User: The target is an antibiotic biosynthesis monooxygenase from Pseudomonas, and the binder is a nanobody.

Target: MSRQVKGRFGLGKLLLIQATAQQTATLHEQLLAAATATLRLPGCMVCQLHASRRSARHWIMRFEWLDQQALQLSIDKVLEPLLQQLFDSGALSALQVFGGPDAFPPADVLDDVEPI

Starting nanobody: QVQLQESGGGLVQAGGSLRLSCAGSGRNVTIYFAAWFRQAPGKEREFVSSINLEYGILVYRDSVKGRFTIARDNAANAVYLQMNSLKPEDTAVYYCAAAFPGDDSVYWGQGTQVTVSS

Co-folded model of the target and the binder:
């Protein structure tokens, strides 16, 4: 048996977020604040916010977490409260979640976004 | 192959200090994220501290804020955890986890024992 623990893949997720309202600086700022807050939680290694080239109403948030516990903590402390607030206010028209190496969005969706 | 080696554990009296180190070997790449966890007998593993060098963010478990400091040692290409004002409650096996650029894996060390006597 090896004395060293083998490397384990981190947990990656993509959130595709679509707003109900035409372009809003408030929603952009809320998503940016959420990205910052998530990065300050235990075990969040990457959080990036990307805006759509074609529509001011679309964003992708890309996350990488150390493990499942870190992912769940981000959901509980930041992401679920934010998404519930956005849903309750009517700001959110669609949310798609993609995870793991084999669960990326279609290539044409990725080509529609740019890093902020 | 990447291997992580923790060092610096030992026995110390309450109020004392220890410095743990976590260094990668086998590849010459800079750690971009590292975290310390600890596990005492009969308890679940718990987060202690992390450093995210891409974003410049340090995170600490509340119970260690002000006593522990995580930092990068650029000369040694390693991450260390300076532990001051140690308490018996800090007794545990400490593990480091690290991530490297261009590698999707998170690597874990074998652990180093820290024992704080009253």
């Amino acid at each position: 048996m090896s004395r060293q623990v083998k490397g384990r893949f981190g947990l990656g997720k993509l959130l595709l977020i679509q707003a109900t309202a035409q372009q809003t600086a408030t929603l952009h700022e809320q998503l940016l604040a959420a990205a910052t807050a998530t990065l300050r939680l235990p075990g969040c290694m990457v959080c990036q916010l990307h805006a759509s080239r074609r529509s001011a109403r679309h964003w992708i948030m890309r996350f990488e977490w150390l493990d499942q516990q870190a992912l769940q903590l981000s959901i509980d402390k930041v992401l679920e409260p934010l998404l519930q607030q956005l849903f309750d206010s009517g700001a959110l028209s669609a949310l798609q979640v993609f995870g793991g190496p084999d669960a990326f969005p279609p290539a044409d969706v990725l080509d529609d976004v740019e890093p902020i | 192959q990447v291997q992580l080696q923790e060092s610096g554990g030992g026995l110390v009296q309450a109020g004392g200090s220890l410095r743990l180190s976590c260094a990668g070997s086998g590849r010459n790449v800079t750690i971009y994220f590292a975290a310390w966890f600890r596990q005492a007998p009969g308890k679940e593993r718990e987060f202690v501290s992390s450093i995210n060098l891409e974003y410049g963010i340090l995170v600490y478990r509340d119970s260690v804020k002000g006593r522990f400091t995580i930092a990068r040692d650029n000369a040694a290409n390693a991450v260390y955890l300076q532990m001051n004002s140690l308490k018996p409650e800090d007794t545990a096996v400490y593990y480091c986890a690290a991530a490297f650029p261009g590698d999707d894996s998170v690597y874990w060390g074998q652990g180093t024992q820290v024992t704080v006597s009253s």

How does this design sit on the target?

Expert: All structures and outcomes here are computed predictions, so real binding may differ. Numbering runs sequentially along each chain, not by an antibody scheme.

In the binder's CDR1, F33 rests on target G43 and M45. In CDR2, N52 and Y55 hydrogen bond to the backbone of target M45 and C47, respectively, while Y55, I57 and V59 together cover target L39, R40, P42 and V46. CDR3 follows the target's G7 to F9 loop, with binder V106 pairing backbone to backbone with target R8 and touching target M45 and L66. From the framework, F37 and W108 meet target L66, F47 meets target P42, and Q3 meets target Q4.

User: What does the binder mutation F33Y do?

Expert: The mutant is predicted to bind better and becomes the running best. Tyrosine keeps the ring's contacts with target G43 and M45 and adds a hydrogen bond to the G43 backbone. Its hydroxyl probably helps by anchoring a ring that already fits.

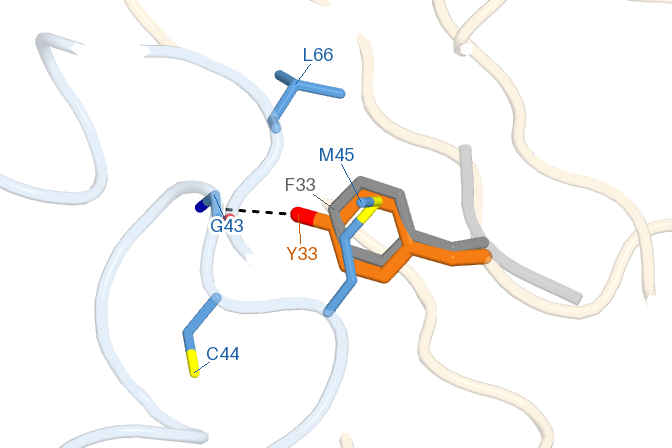
F33Y, with the old side chain gray, the new one orange, and target G43, C44, M45 and L66 blue. In every panel, a dashed line is a polar contact in that particular model; the text follows the consensus of the predictions, so the two can differ.

User: What about Y55F, A97Y, S105T and Y107L together?

Expert: The modelled interaction gets far weaker, and the mutations are dropped. The binder has no reliable placement, so its new contacts are unknown. Y55F removes the hydroxyl that can bond to target C47, and A97Y puts a large ring where alanine only grazes target L66. Either could hurt, but neither is separated from the other mutations.

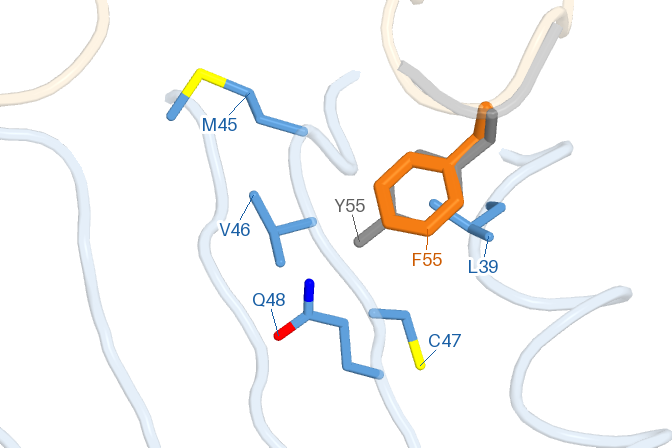
Y55F with target L39, V46 and C47.

User: How does S105G in CDR3 fare?

Expert: Predicted binding is about the same, so the running best keeps serine. It only skims target G7, R8 and F9, and glycine still skims the latter two, suggesting that this side chain contributes little.

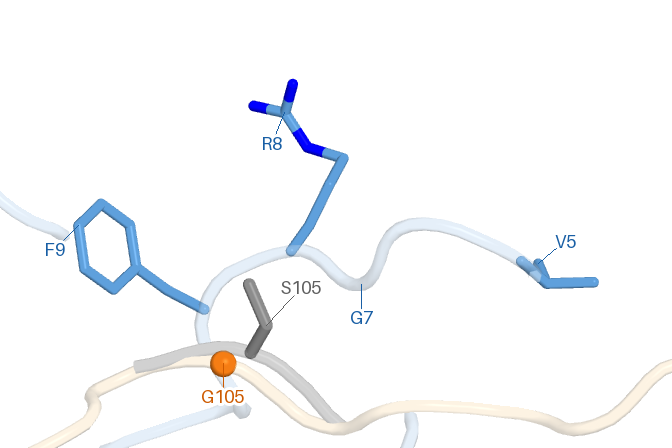
S105G with target G7, R8 and F9.

User: And Y32F, D104E, V106D and Y107T?

Expert: This mutant is expected to be a weaker binder and is set aside. None of the new residues holds a lasting contact, although binder A97 now meets target L66. Position 32 loses target V46, and 104 loses target F9. Position 106 loses its backbone bond to target R8 and its packing against target F9, M45 and L66. A charged aspartate in that greasy patch is a plausible cause, though it is not tested alone.

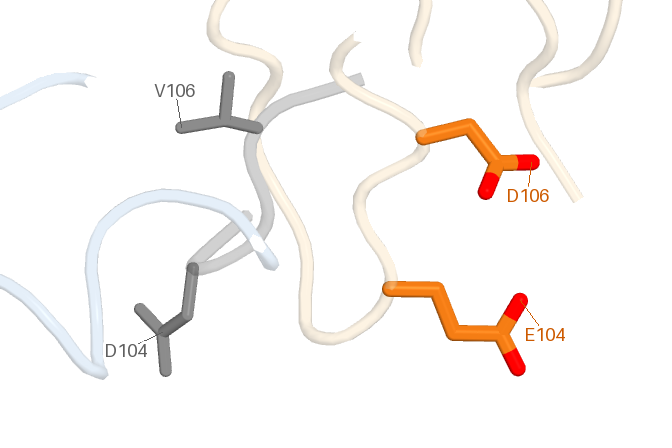
V106D and D104E, with the old binder laid onto the new pose.

User: What happens with P101T, also in CDR3?

Expert: The modelled interaction gets stronger, and P101T joins F33Y in the running best. Neither proline nor threonine consistently touches the target, but elsewhere binder A97 settles against target L66 and binder W108 against target R8. Proline restricts the backbone, so replacing it may let the loop seat itself differently.

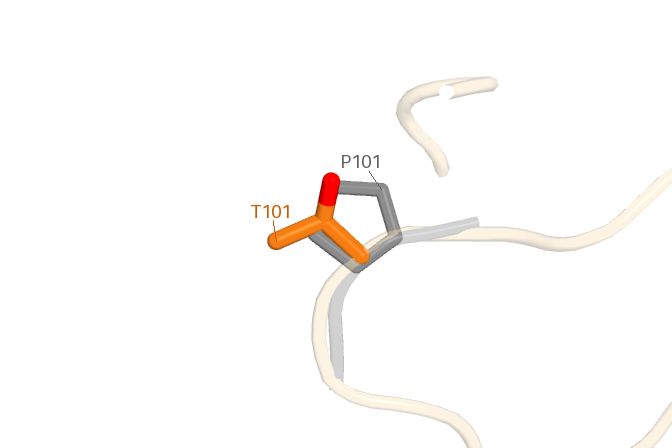
P101T in the binder's CDR3.

User: How about Y55I in CDR2?

Expert: It is predicted to bind worse, so Y55 stays. Tyrosine lies against target L39 and V46 and bonds to the backbone of target C47, whereas isoleucine retains only L39. The shorter side chain, with no hydroxyl, apparently cannot span this site. A new hydrogen bond and packing between binder Q1 and target Q4 do not make up the difference.

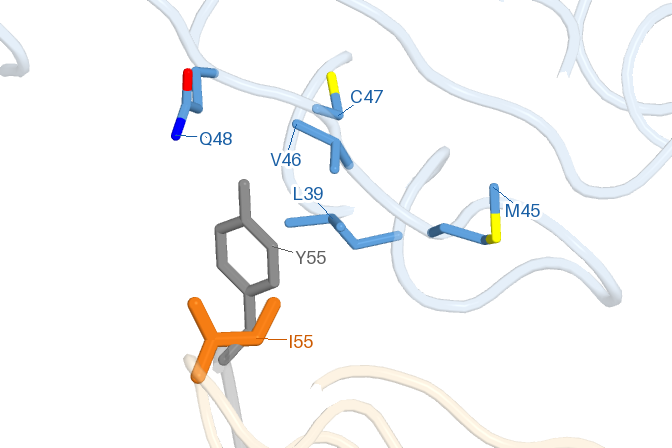
Y55I with target L39, V46 and C47.

User: What comes of combining Y33I, I57L, S105R and Y107L?

Expert: A far weaker binder is expected, and the running best stands. The prediction cannot place this mutant with any certainty. The replaced residues touch target G43 and M45, L39 and R40, and the V5 to G7 stretch, so several parts of the interface change at once. Losing the ring and hydrogen bond of binder Y33 may matter, but its share is unknown.

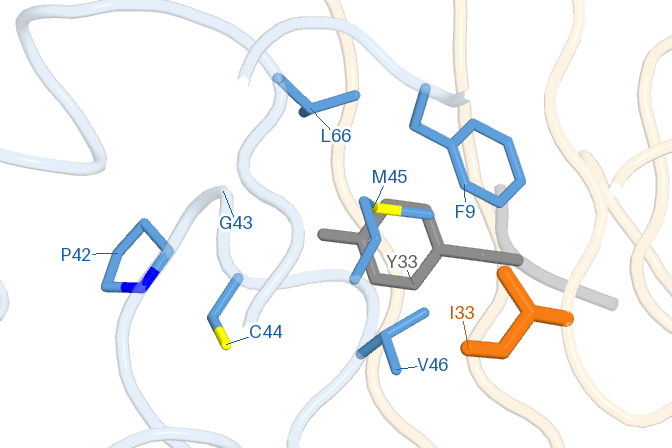
Y33I with target P42, G43, C44 and M45.

User: What does I57V do in CDR2?

Expert: The modelled interaction hardly changes, and I57 is retained. Isoleucine reaches target L39 and R40, while valine, one carbon smaller, reaches only R40. The L39 contact from this position seems dispensable.

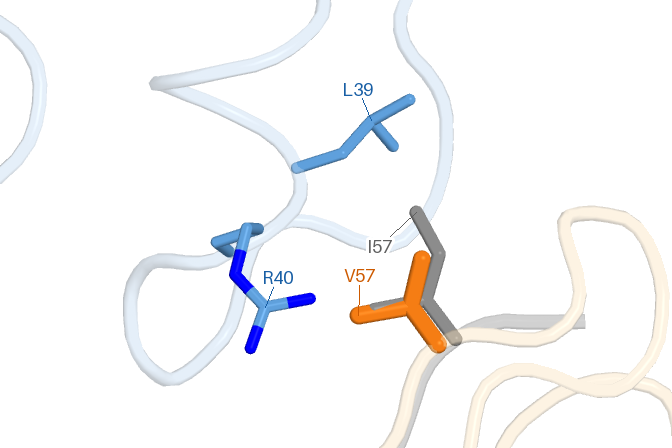
I57V with target L39 and R40.

User: And S105G, now that T101 is present?

Expert: Again it is predicted to bind about as well, and is not adopted. Here serine rests against target G7, while glycine only brushes target G7 and R8. Even this closer serine contact appears to add little.

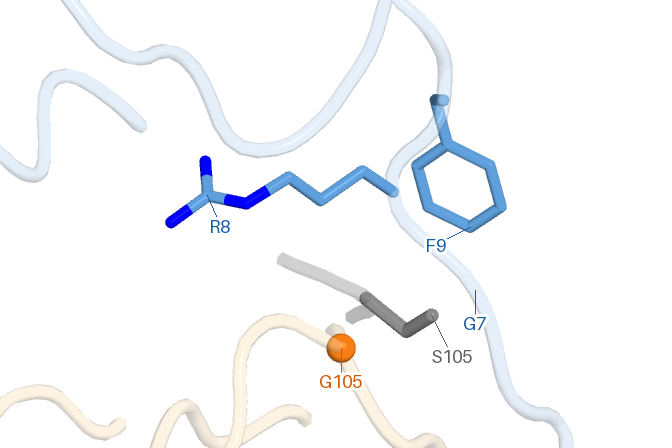
S105G beside target G7, R8 and F9.

User: What if that position carries a charge, with S105D?

Expert: Expected binding stays level, so serine remains. Aspartate trades the packing against target G7 for glancing contacts with target K6, G7 and R8. Although lysine and arginine are positive, no salt bridge appears: nearby opposite charges do not necessarily pair.

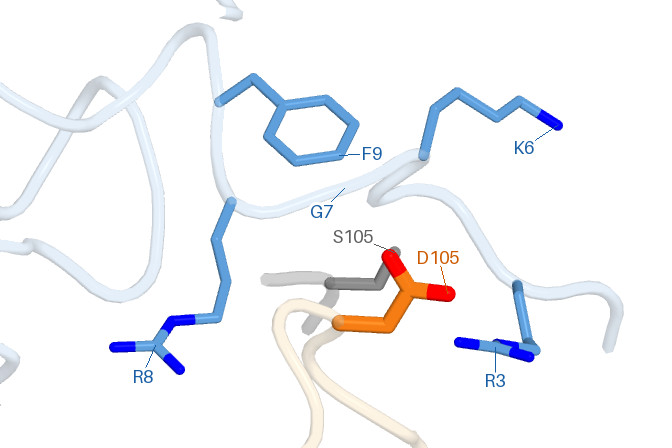
S105D with target K6, G7 and R8.

User: How does Y32F in CDR1 compare?

Expert: Predicted binding is essentially unchanged, and Y32 stays. Tyrosine grazes target M45 and V46, while phenylalanine sits more fully against V46. The hydroxyl seems unnecessary here, and the closer hydrophobic contact brings no evident gain.

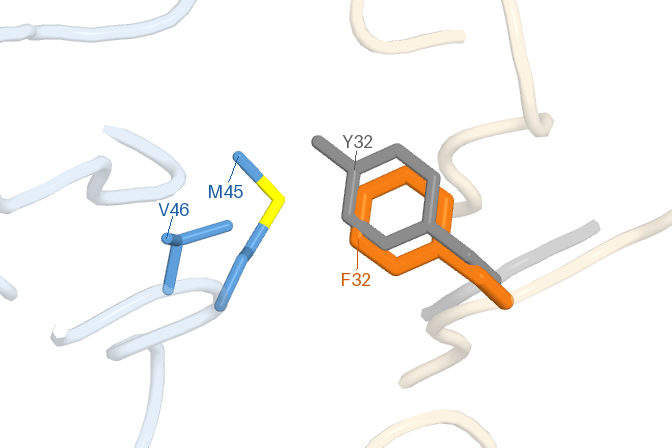
Y32F with target M45 and V46.

User: What about Y107K in CDR3?

Expert: The mutant is expected to be a comparable binder and is not carried forward. Tyrosine lies along target V5, K6 and G7. Lysine keeps only G7, and binder S105 loses its own contact with that residue. Broad aromatic coverage of this loop therefore looks optional.

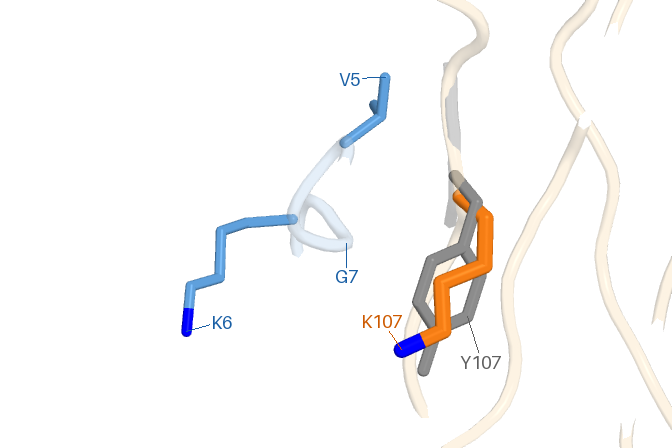
Y107K with target V5, K6 and G7.

User: And S105Q?

Expert: The modelled interaction is about as strong as before, leaving the running best unchanged. The longer glutamine reaches target G7, R8 and F9, where serine meets only G7. Touching more of the loop evidently need not improve the prediction.

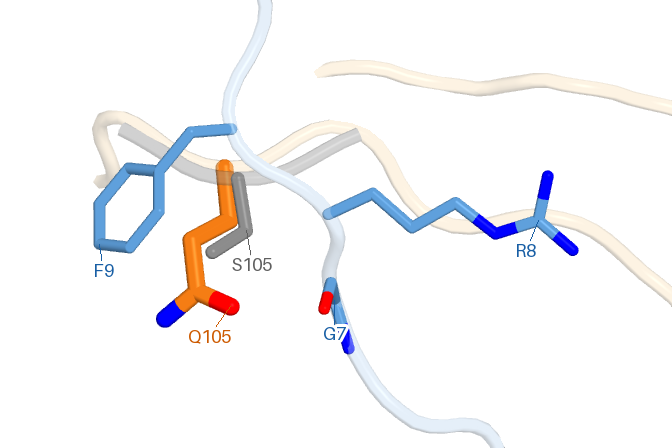
S105Q with target G7, R8 and F9.

User: What does A97N do at the base of CDR3?

Expert: It is predicted to bind far worse, so alanine stays. Both residues touch target L66, but the surroundings shift. Binder Y33 no longer packs against target G43, binder V106 loses its backbone bond to target R8, and binder Y107 leaves target G7, while binder Q110 picks up target S2. A larger, polar amide probably fits poorly beside the leucine and disturbs how the whole nanobody sits.

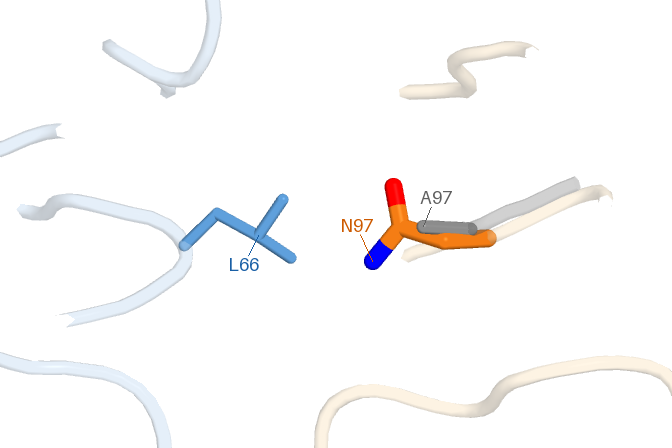
A97N with target L66.

User: How does D104T fare?

Expert: There is little change in predicted binding, and the mutation is not kept. Aspartate leans on target F9, whereas threonine only skims target R8, F9 and G10. Binder Y107 also loses target K6. Neither the negative charge nor those firmer contacts seem essential.

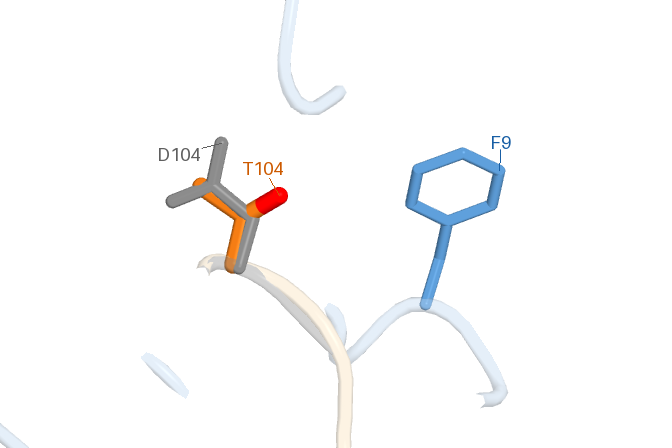
D104T with target F9.

User: What about Y55G, I57V, V59S and D104M together?

Expert: The modelled interaction becomes far weaker, and the running best is unchanged. No dependable arrangement of the complex emerges. The CDR2 mutations shrink the side chains covering target L39, R40 and V46 and remove the tyrosine that bonds to target C47. Stripping that surface is a likely cause, consistent with Y55I, but the individual effects cannot be separated.

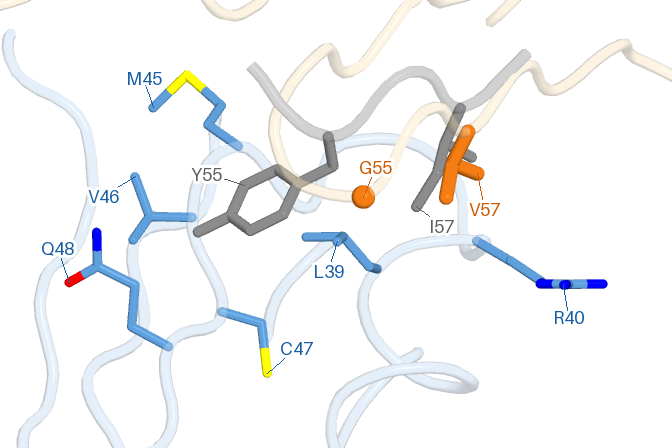
Y55G and I57V with target L39, R40, V46 and C47.

User: And N28G, E54L, D104G and Y107V together?

Expert: This mutant is expected to be a stronger binder and becomes the running best. Position 28 has no stable target contact before or after. L54 lightly touches target M45 and V46, where glutamate has no lasting contact. G104 only brushes target F9 and G10, and V107 target V5 and G7, in place of firmer packing. Elsewhere, binder A99 gains target M45, while binder S105 loses target G7 and binder W108 loses target R8.

Leucine may suit the hydrophobic strand better than glutamate, and smaller CDR3 residues may let the loop settle toward target M45. No single mutation can be given the credit.

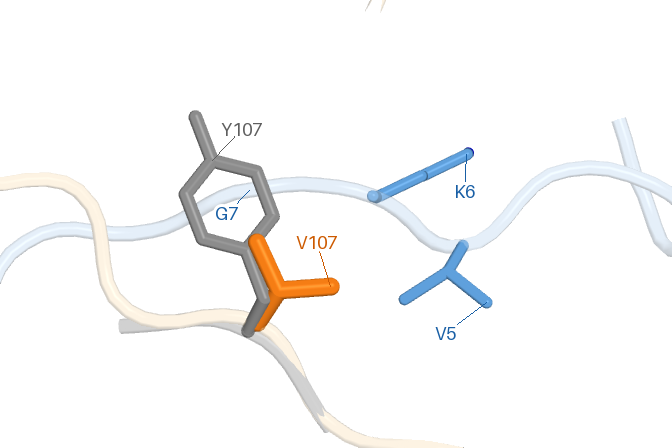
Y107V with target V5, K6 and G7.

User: Which design is best overall?

Expert: It carries N28G, F33Y, E54L, P101T, D104G and Y107V, and is predicted to bind far better than the start.

Its sequence: QVQLQESGGGLVQAGGSLRLSCAGSGRGVTIYYAAWFRQAPGKEREFVSSINLLYGILVYRDSVKGRFTIARDNAANAVYLQMNSLKPEDTAVYYCAAAFTGDGSVVWGQGTQVTVSS

Its interface is modelled with confidence. It keeps the starting hydrogen bonds to the target backbone, adds the one from binder Y33, and shows a salt bridge between framework R45 and target D67.

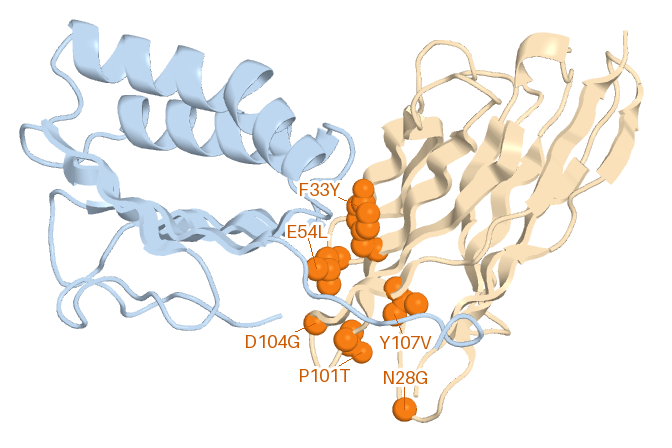
The whole final complex, with the target pale blue, the binder pale orange, and side chains that differ from the start as orange spheres.

User: What does this target want from a binder?

Expert: The predictions favor hydrophobic cover over target L39, M45, V46 and L66, anchored by hydrogen bonds to the target backbone. Tyrosines at binder positions 33 and 55 supply both packing and bonding, with the amide of N52 adding a bond alongside. Around target L66, they favor a small alanine at binder position 97, together with the nonpolar V106 and the framework rings of F37 and W108. Binder I57 and V59 supply aliphatic cover for target R40, and valine also serves at 57.

Binder positions 32, 104, 105 and 107 tolerate the single mutations tried, without gaining from them. Threonine is favored over proline at 101, and G28, L54, G104 and V107 are favored as a set. The predictions argue against replacing Y55 with a smaller side chain or putting asparagine at 97. Less directly, the combined mutants warn against losing the ring at 33, adding bulk at 97, placing a charge at 106, or trimming several CDR2 contacts at once.